Mutations in a nanobody modelled against Acrasis kona RGS8

The target was RGS8, a regulator of G-protein signaling from Acrasis kona.

Target sequence: MPSVLSLILGKKTKNSSSKKPRTTSLDHKAISDLDPPSFIFSKAPISSRLSQEMTPSRFETSDEPMFVNILSNNDLHEMMKDFARSECSAENIRIWDCIQLYRSSRDYEERMQIAHYIYNTFLSIDAPRPVNIKEIHKEKAWEQIETRRMVGNLFDNIEEAVRECLEDICTRFLRTKEYLEYIELAKQRKEEQLKRESLDSDVKSV

Starting nanobody, with residues numbered sequentially along the chain: EVQLVESGGGLVQAGGSLRLSCVASGITFEMINMAWYRQPPGNERDWVATIFLNLIVYADSVKGRFTVSRDNAKNTLYLQMNSLEPEDTATYYCWDRELKIWGQGTLVTVSS

Computed backbone of the complex, before any changes:
């Protein structure tokens, strides 16, 4: 099947048509540090974030929107993406994931490539998976990308708009039969696990 | 404990090809957020490519020549390197961004 990889590779013909030092202006002498991270991302690593549940330790501040918790769970992430696809809105989850990857990147060239991917896939006039974002935000993002300013907050305004879309999608997803059945089964499995652990403890003590 | 083990490096003539493998051992996990890096002799480690979910991005220096792929059934990440140049000479590492672990590296030498 056609893939994101073939789309990325196809872009090179347009950018390389000038055969000019745009690639050299990106010089991979990136300011990056791949040693153990000294910087804290605002977000947990993707796998831990996808597996996290909302925890009580966050009650002292505003809780994260429900969609963040949903997208941090591997099963629910795929279920919500399938639901969003059925509403022709899965691109909002895809761009959300790409923005999180951008924020987690510490390598300048990696950021540059992710930012170009986000723009070309979701934001440009020819984007194959366009998202419904105000043009002023798309223009501001392009300005930063064109001037090679790969700052951490490059996509913050776009992320904010995507959050609104994801909250709306999530509200409908939480009412689906698939979600409700998943939660009920998860509760049953947890209760069975706790019963088994209690029985094992009783047997061990005798 | 998860370990990453790279293999497939070696000596190849300019214009040749190599396929690197990065095998994850230990407990089962999905290779969701992985990257390839390389360290040329006497230089700093440079980013080569990232795979995240279905997104793959490449450094400009390798676009069109290198291809990343993943086989989750084998817990293996691949780097197919074609049209190799002497400047591609380096020790290649895989990096799991979620677990924050590196492989030990595999040396690629491209002779002119």
């Amino acid at each position: 099947m056609p893939s994101v990889l073939s789309l990325i590779l196809g872009k090179k013909t347009k950018n390389s048509s000038s055969k000019k030092p745009r690639t050299t202006s990106l010089d991979h002498k990136a300011i990056s540090d791949l040693d153990p991270p000294s910087f804290i991302f605002s977000k947990a690593p993707i796998s831990s974030r996808l597996s996290q549940e909302m925890t009580p330790s966050r009650f002292e501040t505003s809780d994260e929107p429900m969609f963040v918790n949903i997208l941090s769970n591997n099963d629910l992430h795929e279920m919500m993406k399938d639901f969003a696809r059925s509403e022709c809105s899965a691109e909002n989850i895809r761009i959300w994931d790409c923005i999180q990857l951008y924020r987690s990147s510490r390598d300048y060239e990696e950021r540059m490539q992710i930012a170009h991917y986000i723009y070309n896939t979701f934001l440009s006039i020819d984007a194959p998976r366009p998202v419904n974002i105000k043009e002023i935000h798309k223009e501001k993002a392009w300005e930063q990308i064109e001037t090679r300013r790969m700052v951490g907050n490059l996509f913050d305004n776009i992320e904010e708009a995507v959050r609104e879309c994801l909250e709306d999608i999530c509200t409908r997803f939480l009412r689906t039969k698939e979600y409700l059945e998943y939660i009920e089964l998860a509760k049953q499995r947890k209760e069975e696990q706790l019963k088994r652990e209690s029985l094992d403890s009783d047997v061990k003590s005798v | 404990e998860v370990q990453l083990v790279e293999s497939g490096g070696g000596l190849v003539q300019a214009g040749g090809s190599l396929r690197l493998s990065c095998v994850a051992s230990g407990i089962t996990f999905e290779m969701i957020n992985m990257a390839w890096y390389r360290q040329p002799p006497g230089n700093e480690r440079d980013w080569v490519a990232t795979i995240f979910l279905n997104l793959i991005v490449y450094a400009d220096s390798v676009k069109g020549r290198f291809t990343v792929s993943r086989d989750n059934a084998k817990n293996t990440l691949y780097l197919q390197m074609n049209s190799l140049e002497p400047e591609d000479t380096a020790t290649y590492y895989c990096w799991d961004r979620e677990l924050k672990i590196w492989g030990q590296g595999t040396l690629v030498t491209v002779s002119s």

All structures and all effects of mutation described here were computed, not measured.

With N54K/K100I installed, the nanobody was predicted to bind less well than the starting design. Neither its Asn54 in CDR2 nor its Lys100 in CDR3 had held a steady contact. In a shifted pose, Lys54 formed a salt bridge with the target's Glu78 but also approached the target's Lys81, while Ile100 found no partner. Repulsion between the lysines may have contributed, although neither mutation was tested alone. The starting sequence remained the working design.

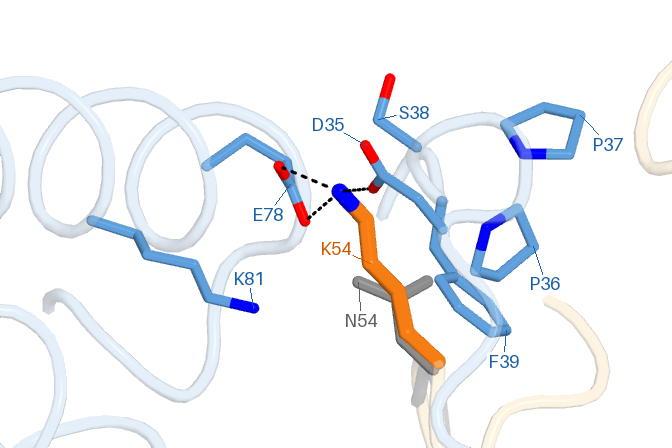
N54K near the target's Glu78 and Lys81, with the old binder laid onto the new pose, the old side chain gray, the new one orange and target residues blue. Dashes in these pictures mark polar contacts in a single prediction; some don't hold up in repeat predictions, and the text doesn't count them.

The CDR2 mutation I56L left predicted affinity about the same. The pose moved, but neither isoleucine nor leucine engaged the target steadily, so this exchange of isomers had little to act on. It was not kept.

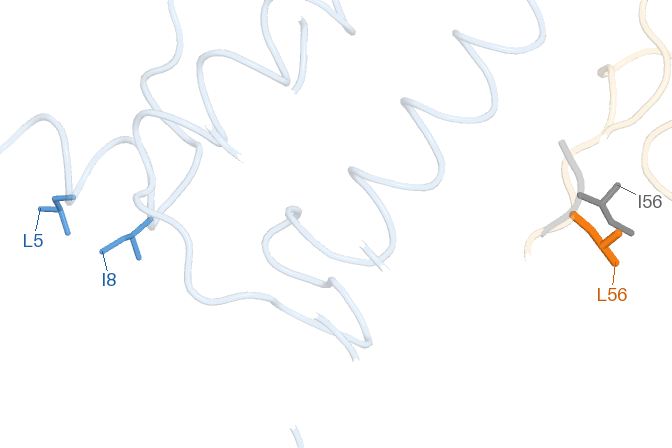
I56L with the target's Leu5 and Ile8.

The predicted effect of L53H was better engagement of the target. The binder's Leu53, in CDR2, had rested against the target's Asp97; after a shift in pose, His53 lay against the target's His77. A polar ring plausibly suited this patch of polar and charged side chains better than a hydrocarbon did. The candidate became the working design.

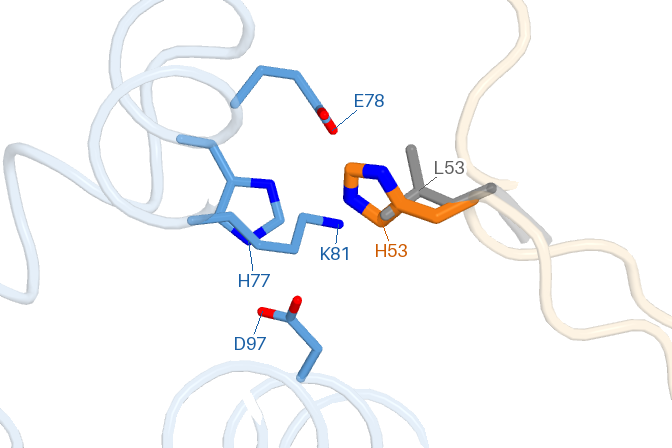
L53H among the target's His77, Glu78, Lys81 and Asp97.

Variant F52S/L99E showed a gain in predicted affinity and was carried forward. In CDR2, Phe52 had packed against the target's Asp97 and Leu101, whereas Ser52 kept only Leu101. CDR3 position 99 had no stable partner before or after. As the pose adjusted, the binder's His53 reached Asp97, and its Asn54 met the target's Arg94 and made a backbone hydrogen bond with Tyr117. The smaller residue may have let the loop settle differently, but the two mutations were not separated.

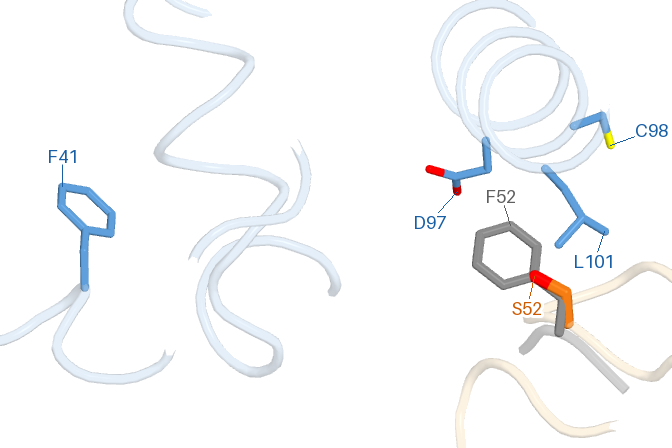
F52S with the target's Asp97, Cys98 and Leu101.

The computed outcome of E99R/K100D, both in CDR3, was essentially no change. Arg99 lay against the target's Ile46, where Glu99 had made no contact, and Asp100 gave up the faint touch of Lys100 on the target's Glu53. Two charge reversals thus had little net effect, and the working design stood.

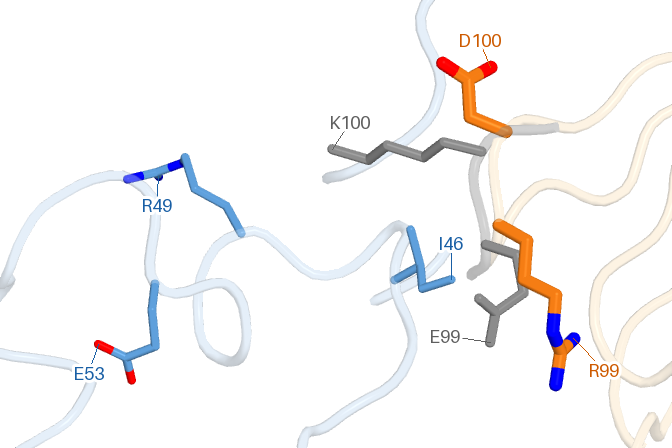
E99R/K100D near the target's Ile46, Arg49 and Glu53.

With V57L/A59R installed in CDR2, the nanobody was predicted to be an equivalent binder. Leu57 covered the target's Gln113 and Ile114, as valine had. Ala59 had only grazed the target's Glu109, while Arg59 formed salt bridges with both Asp107 and Glu109. However, the pose shifted, bringing the binder's Asp46 near the like charge of Asp107. New backbone hydrogen bonds appeared, but the binder's Asn54 and Lys63 lost their bonds to the target's Tyr117 and Gln113, respectively. Gains and losses apparently cancelled, and neither mutation was kept.

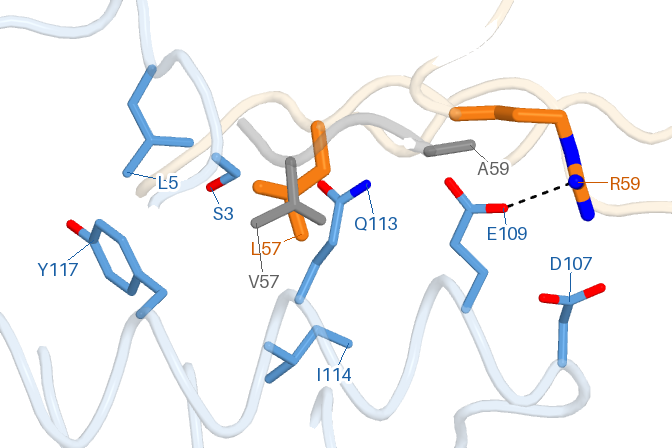
V57L/A59R with the target's Asp107, Glu109, Gln113 and Ile114.

The pair I27F/E99Y kept predicted affinity roughly where it was. CDR1 position 27 had no lasting contact with either side chain. Tyr99, unlike the glutamate, leaned on the target's loop residue Lys43, and the binder's Arg97 added a hydrogen bond to the target's Ser104. These additions brought no evident advantage, and the candidate was set aside.

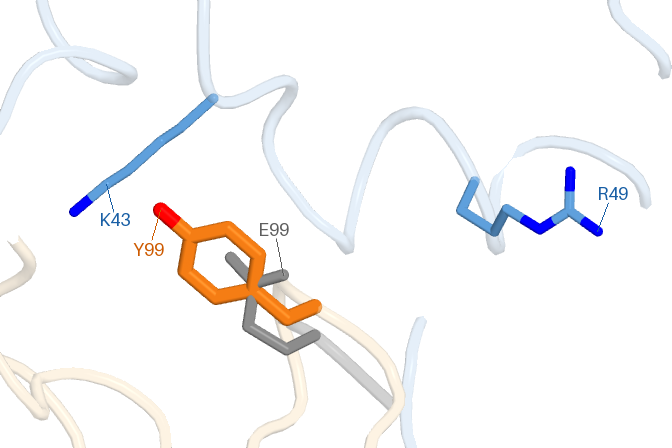
E99Y near the target's Lys43 and Arg49.

Under E98R/E99R, modelled engagement was comparable to that of the working design. Neither CDR3 glutamate had a steady partner at this stage. Arg98 merely brushed the target's Pro45, Ser47 and Asn74, and Arg99 engaged nothing consistently, which may explain why so large a change in charge mattered so little. Both glutamates stayed.

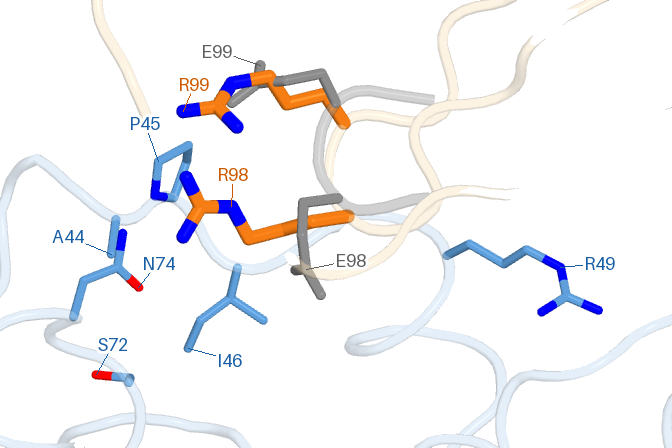
E98R/E99R near the target's Pro45, Ile46, Arg49 and Asn74.

Variant A59S showed no appreciable change in predicted affinity. Serine skimmed the target's Glu109 just as alanine had, and its hydroxyl found no steady hydrogen bond. Alanine was retained.

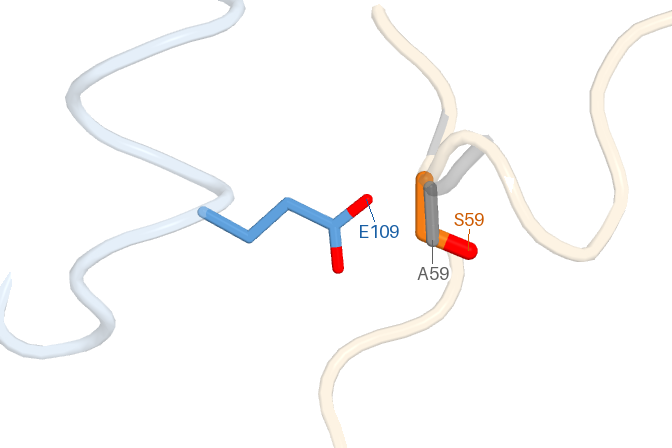
A59S beside the target's Glu109.

The predicted outcome of H53R was about level with the working design. The binder's His53 had packed against the target's His77 and Asp97. Arginine kept His77, and added a hydrogen bond to Asn74 and a salt bridge to Glu78, but it left Asp97, and in the altered pose the binder's Ser52 came away from the target's Leu101. This patch seemed to accept either polar side chain, and histidine stayed.

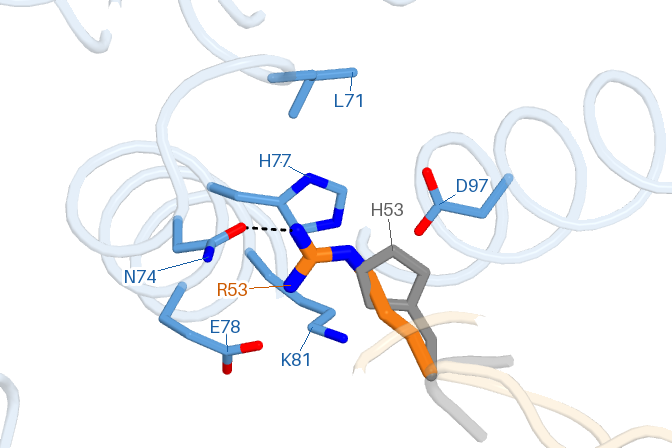
H53R among the target's Asn74, His77, Glu78 and Asp97.

With R97F installed, the nanobody was predicted to be a far poorer binder. Arg97 in CDR3 had lain against the target's Leu101 and formed a salt bridge with Glu110. Phenylalanine could offer a nonpolar surface but no charge to pair with the glutamate. The variant could not be placed reliably on the target, so its contacts were unknown, but this single mutation suggested that the arginine was an anchor. It was preserved.

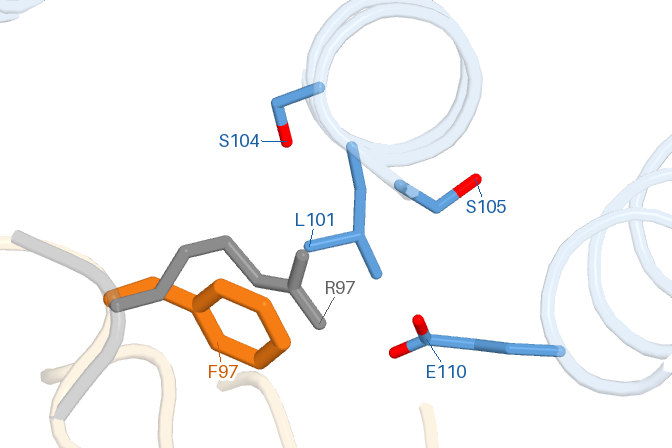
R97F laid onto the earlier design's pose, with the target's Leu101, Ser104 and Glu110.

The pair I32D/T50Y sharply lowered predicted affinity. Ile32 in CDR1 had made only glancing contact with the target's Asn74, while Thr50 in CDR2 had hydrogen-bonded to Glu110. No dependable binding pose emerged. A bulky tyrosine may have broken that bond and crowded the site, though the new charge at position 32 could also have been responsible. Both mutations were discarded.

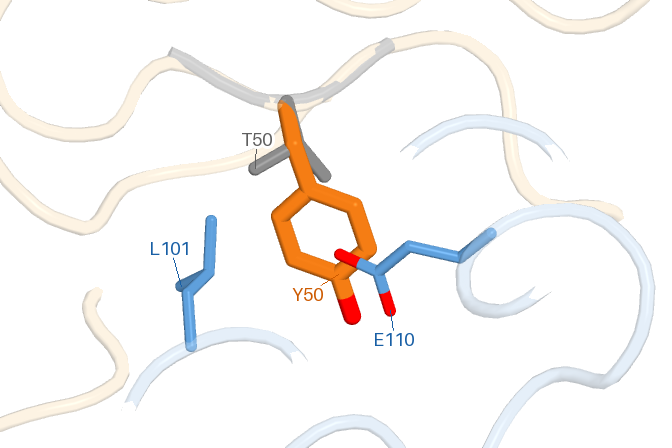
T50Y laid onto the earlier design's pose, with the target's Leu101 and Glu110.

The predicted effect of S52Y/H53R on engagement was negligible. Tyr52 extended the serine's contact with the target's Leu101 to Ile46 and Asp97, and Arg53 left Asp97 while hydrogen-bonding to Asn74 and His77. The binder's Glu99 gained a salt bridge with the target's Lys43, but its Asn54 lost both Arg94 and Tyr117. A large ring could evidently fit at position 52, at least beside Arg53, yet the working design was unchanged.

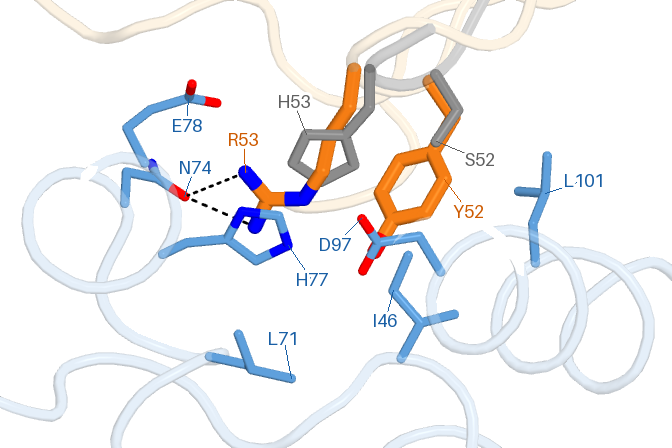
S52Y/H53R with the target's Ile46, Asn74, His77, Asp97 and Leu101.

Variant N54D/K100E showed a gain in predicted affinity and became the working design. The binder's Asn54 had packed against the target's Arg94 and made a backbone hydrogen bond with Tyr117; in the shifted pose, Asp54 instead formed a salt bridge with Arg94. Glu100 settled against the target's Leu50, replacing the lysine's marginal contact with Glu53. An acid facing Arg94 was a plausible source of the gain, and fitted the poorer prediction for the Lys54 candidate, but position 100 had changed in both cases.

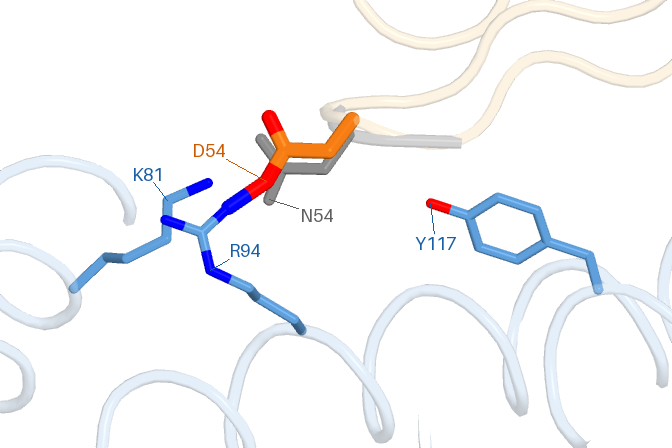
N54D with the target's Lys81, Arg94 and Tyr117, the old binder laid onto the new pose.

The computed outcome of S52R/L55H was a large loss, and the candidate was dropped. The binder's Ser52 had touched the target's Leu101, and its Leu55 had nestled among Cys98, Leu101, Ile114 and Tyr117. The variant had no trustworthy pose. Bringing a charge and a polar ring to this largely nonpolar surface was probably costly, although the blame could not be assigned to either alone.

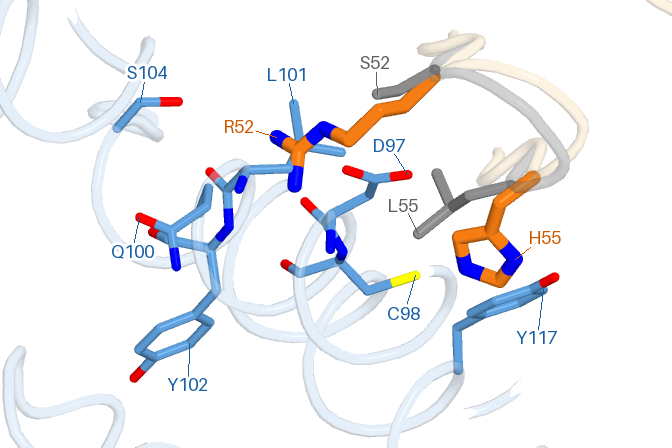
S52R/L55H laid onto the earlier design's pose, with the target's Asp97, Cys98, Leu101 and Tyr117.

The best design overall carried F52S/L53H/N54D/L99E/K100E. It was predicted to bind far better than the starting nanobody, with a confidently modelled interface.

Final sequence: EVQLVESGGGLVQAGGSLRLSCVASGITFEMINMAWYRQPPGNERDWVATISHDLIVYADSVKGRFTVSRDNAKNTLYLQMNSLEPEDTATYYCWDREEEIWGQGTLVTVSS

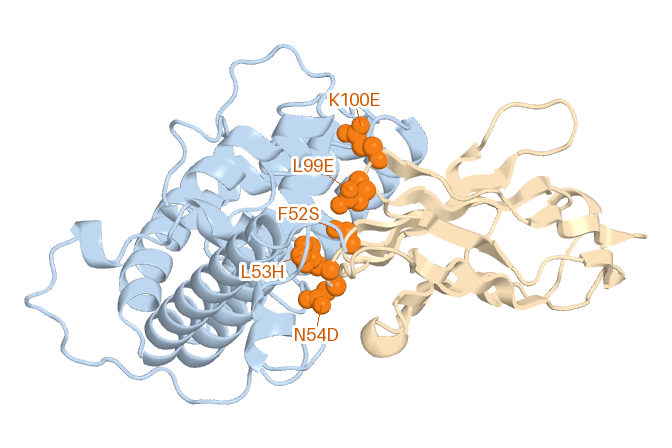
The final complex, with the target pale blue, the binder pale orange and the side chains that differ from the start as orange spheres.

The predictions favored a binder that covered a nonpolar patch on the target's helices and paired with the charges around it. The binder's Leu55 and Val57 supplied aliphatic side chains, together covering Cys98, Leu101, Ile114 and Tyr117. Its Arg97 and Thr50 both engaged the target's Glu110, with the arginine the best-supported requirement. In the framework, Trp47 lay across the target's Asp107, Glu109, Glu110 and Gln113, and Asp60 and Lys63 hydrogen-bonded to Gln113, though none of the three was varied.

Along CDR2, the predictions favored histidine or arginine at position 53 facing the target's His77. On the evidence of paired mutations, they also favored an acid at 54 facing Arg94 and serine at 52, where tyrosine was tolerated. Changes at binder positions 27, 56, 59 and 98 brought no predicted benefit, even when they added salt bridges. The clearest thing to avoid was replacing Arg97 with a nonpolar ring. Less certainly, the predictions disfavored lysine at 54 or isoleucine at 100, bulk at 50 or an acid at 32, and arginine at 52 or histidine at 55 against the nonpolar patch.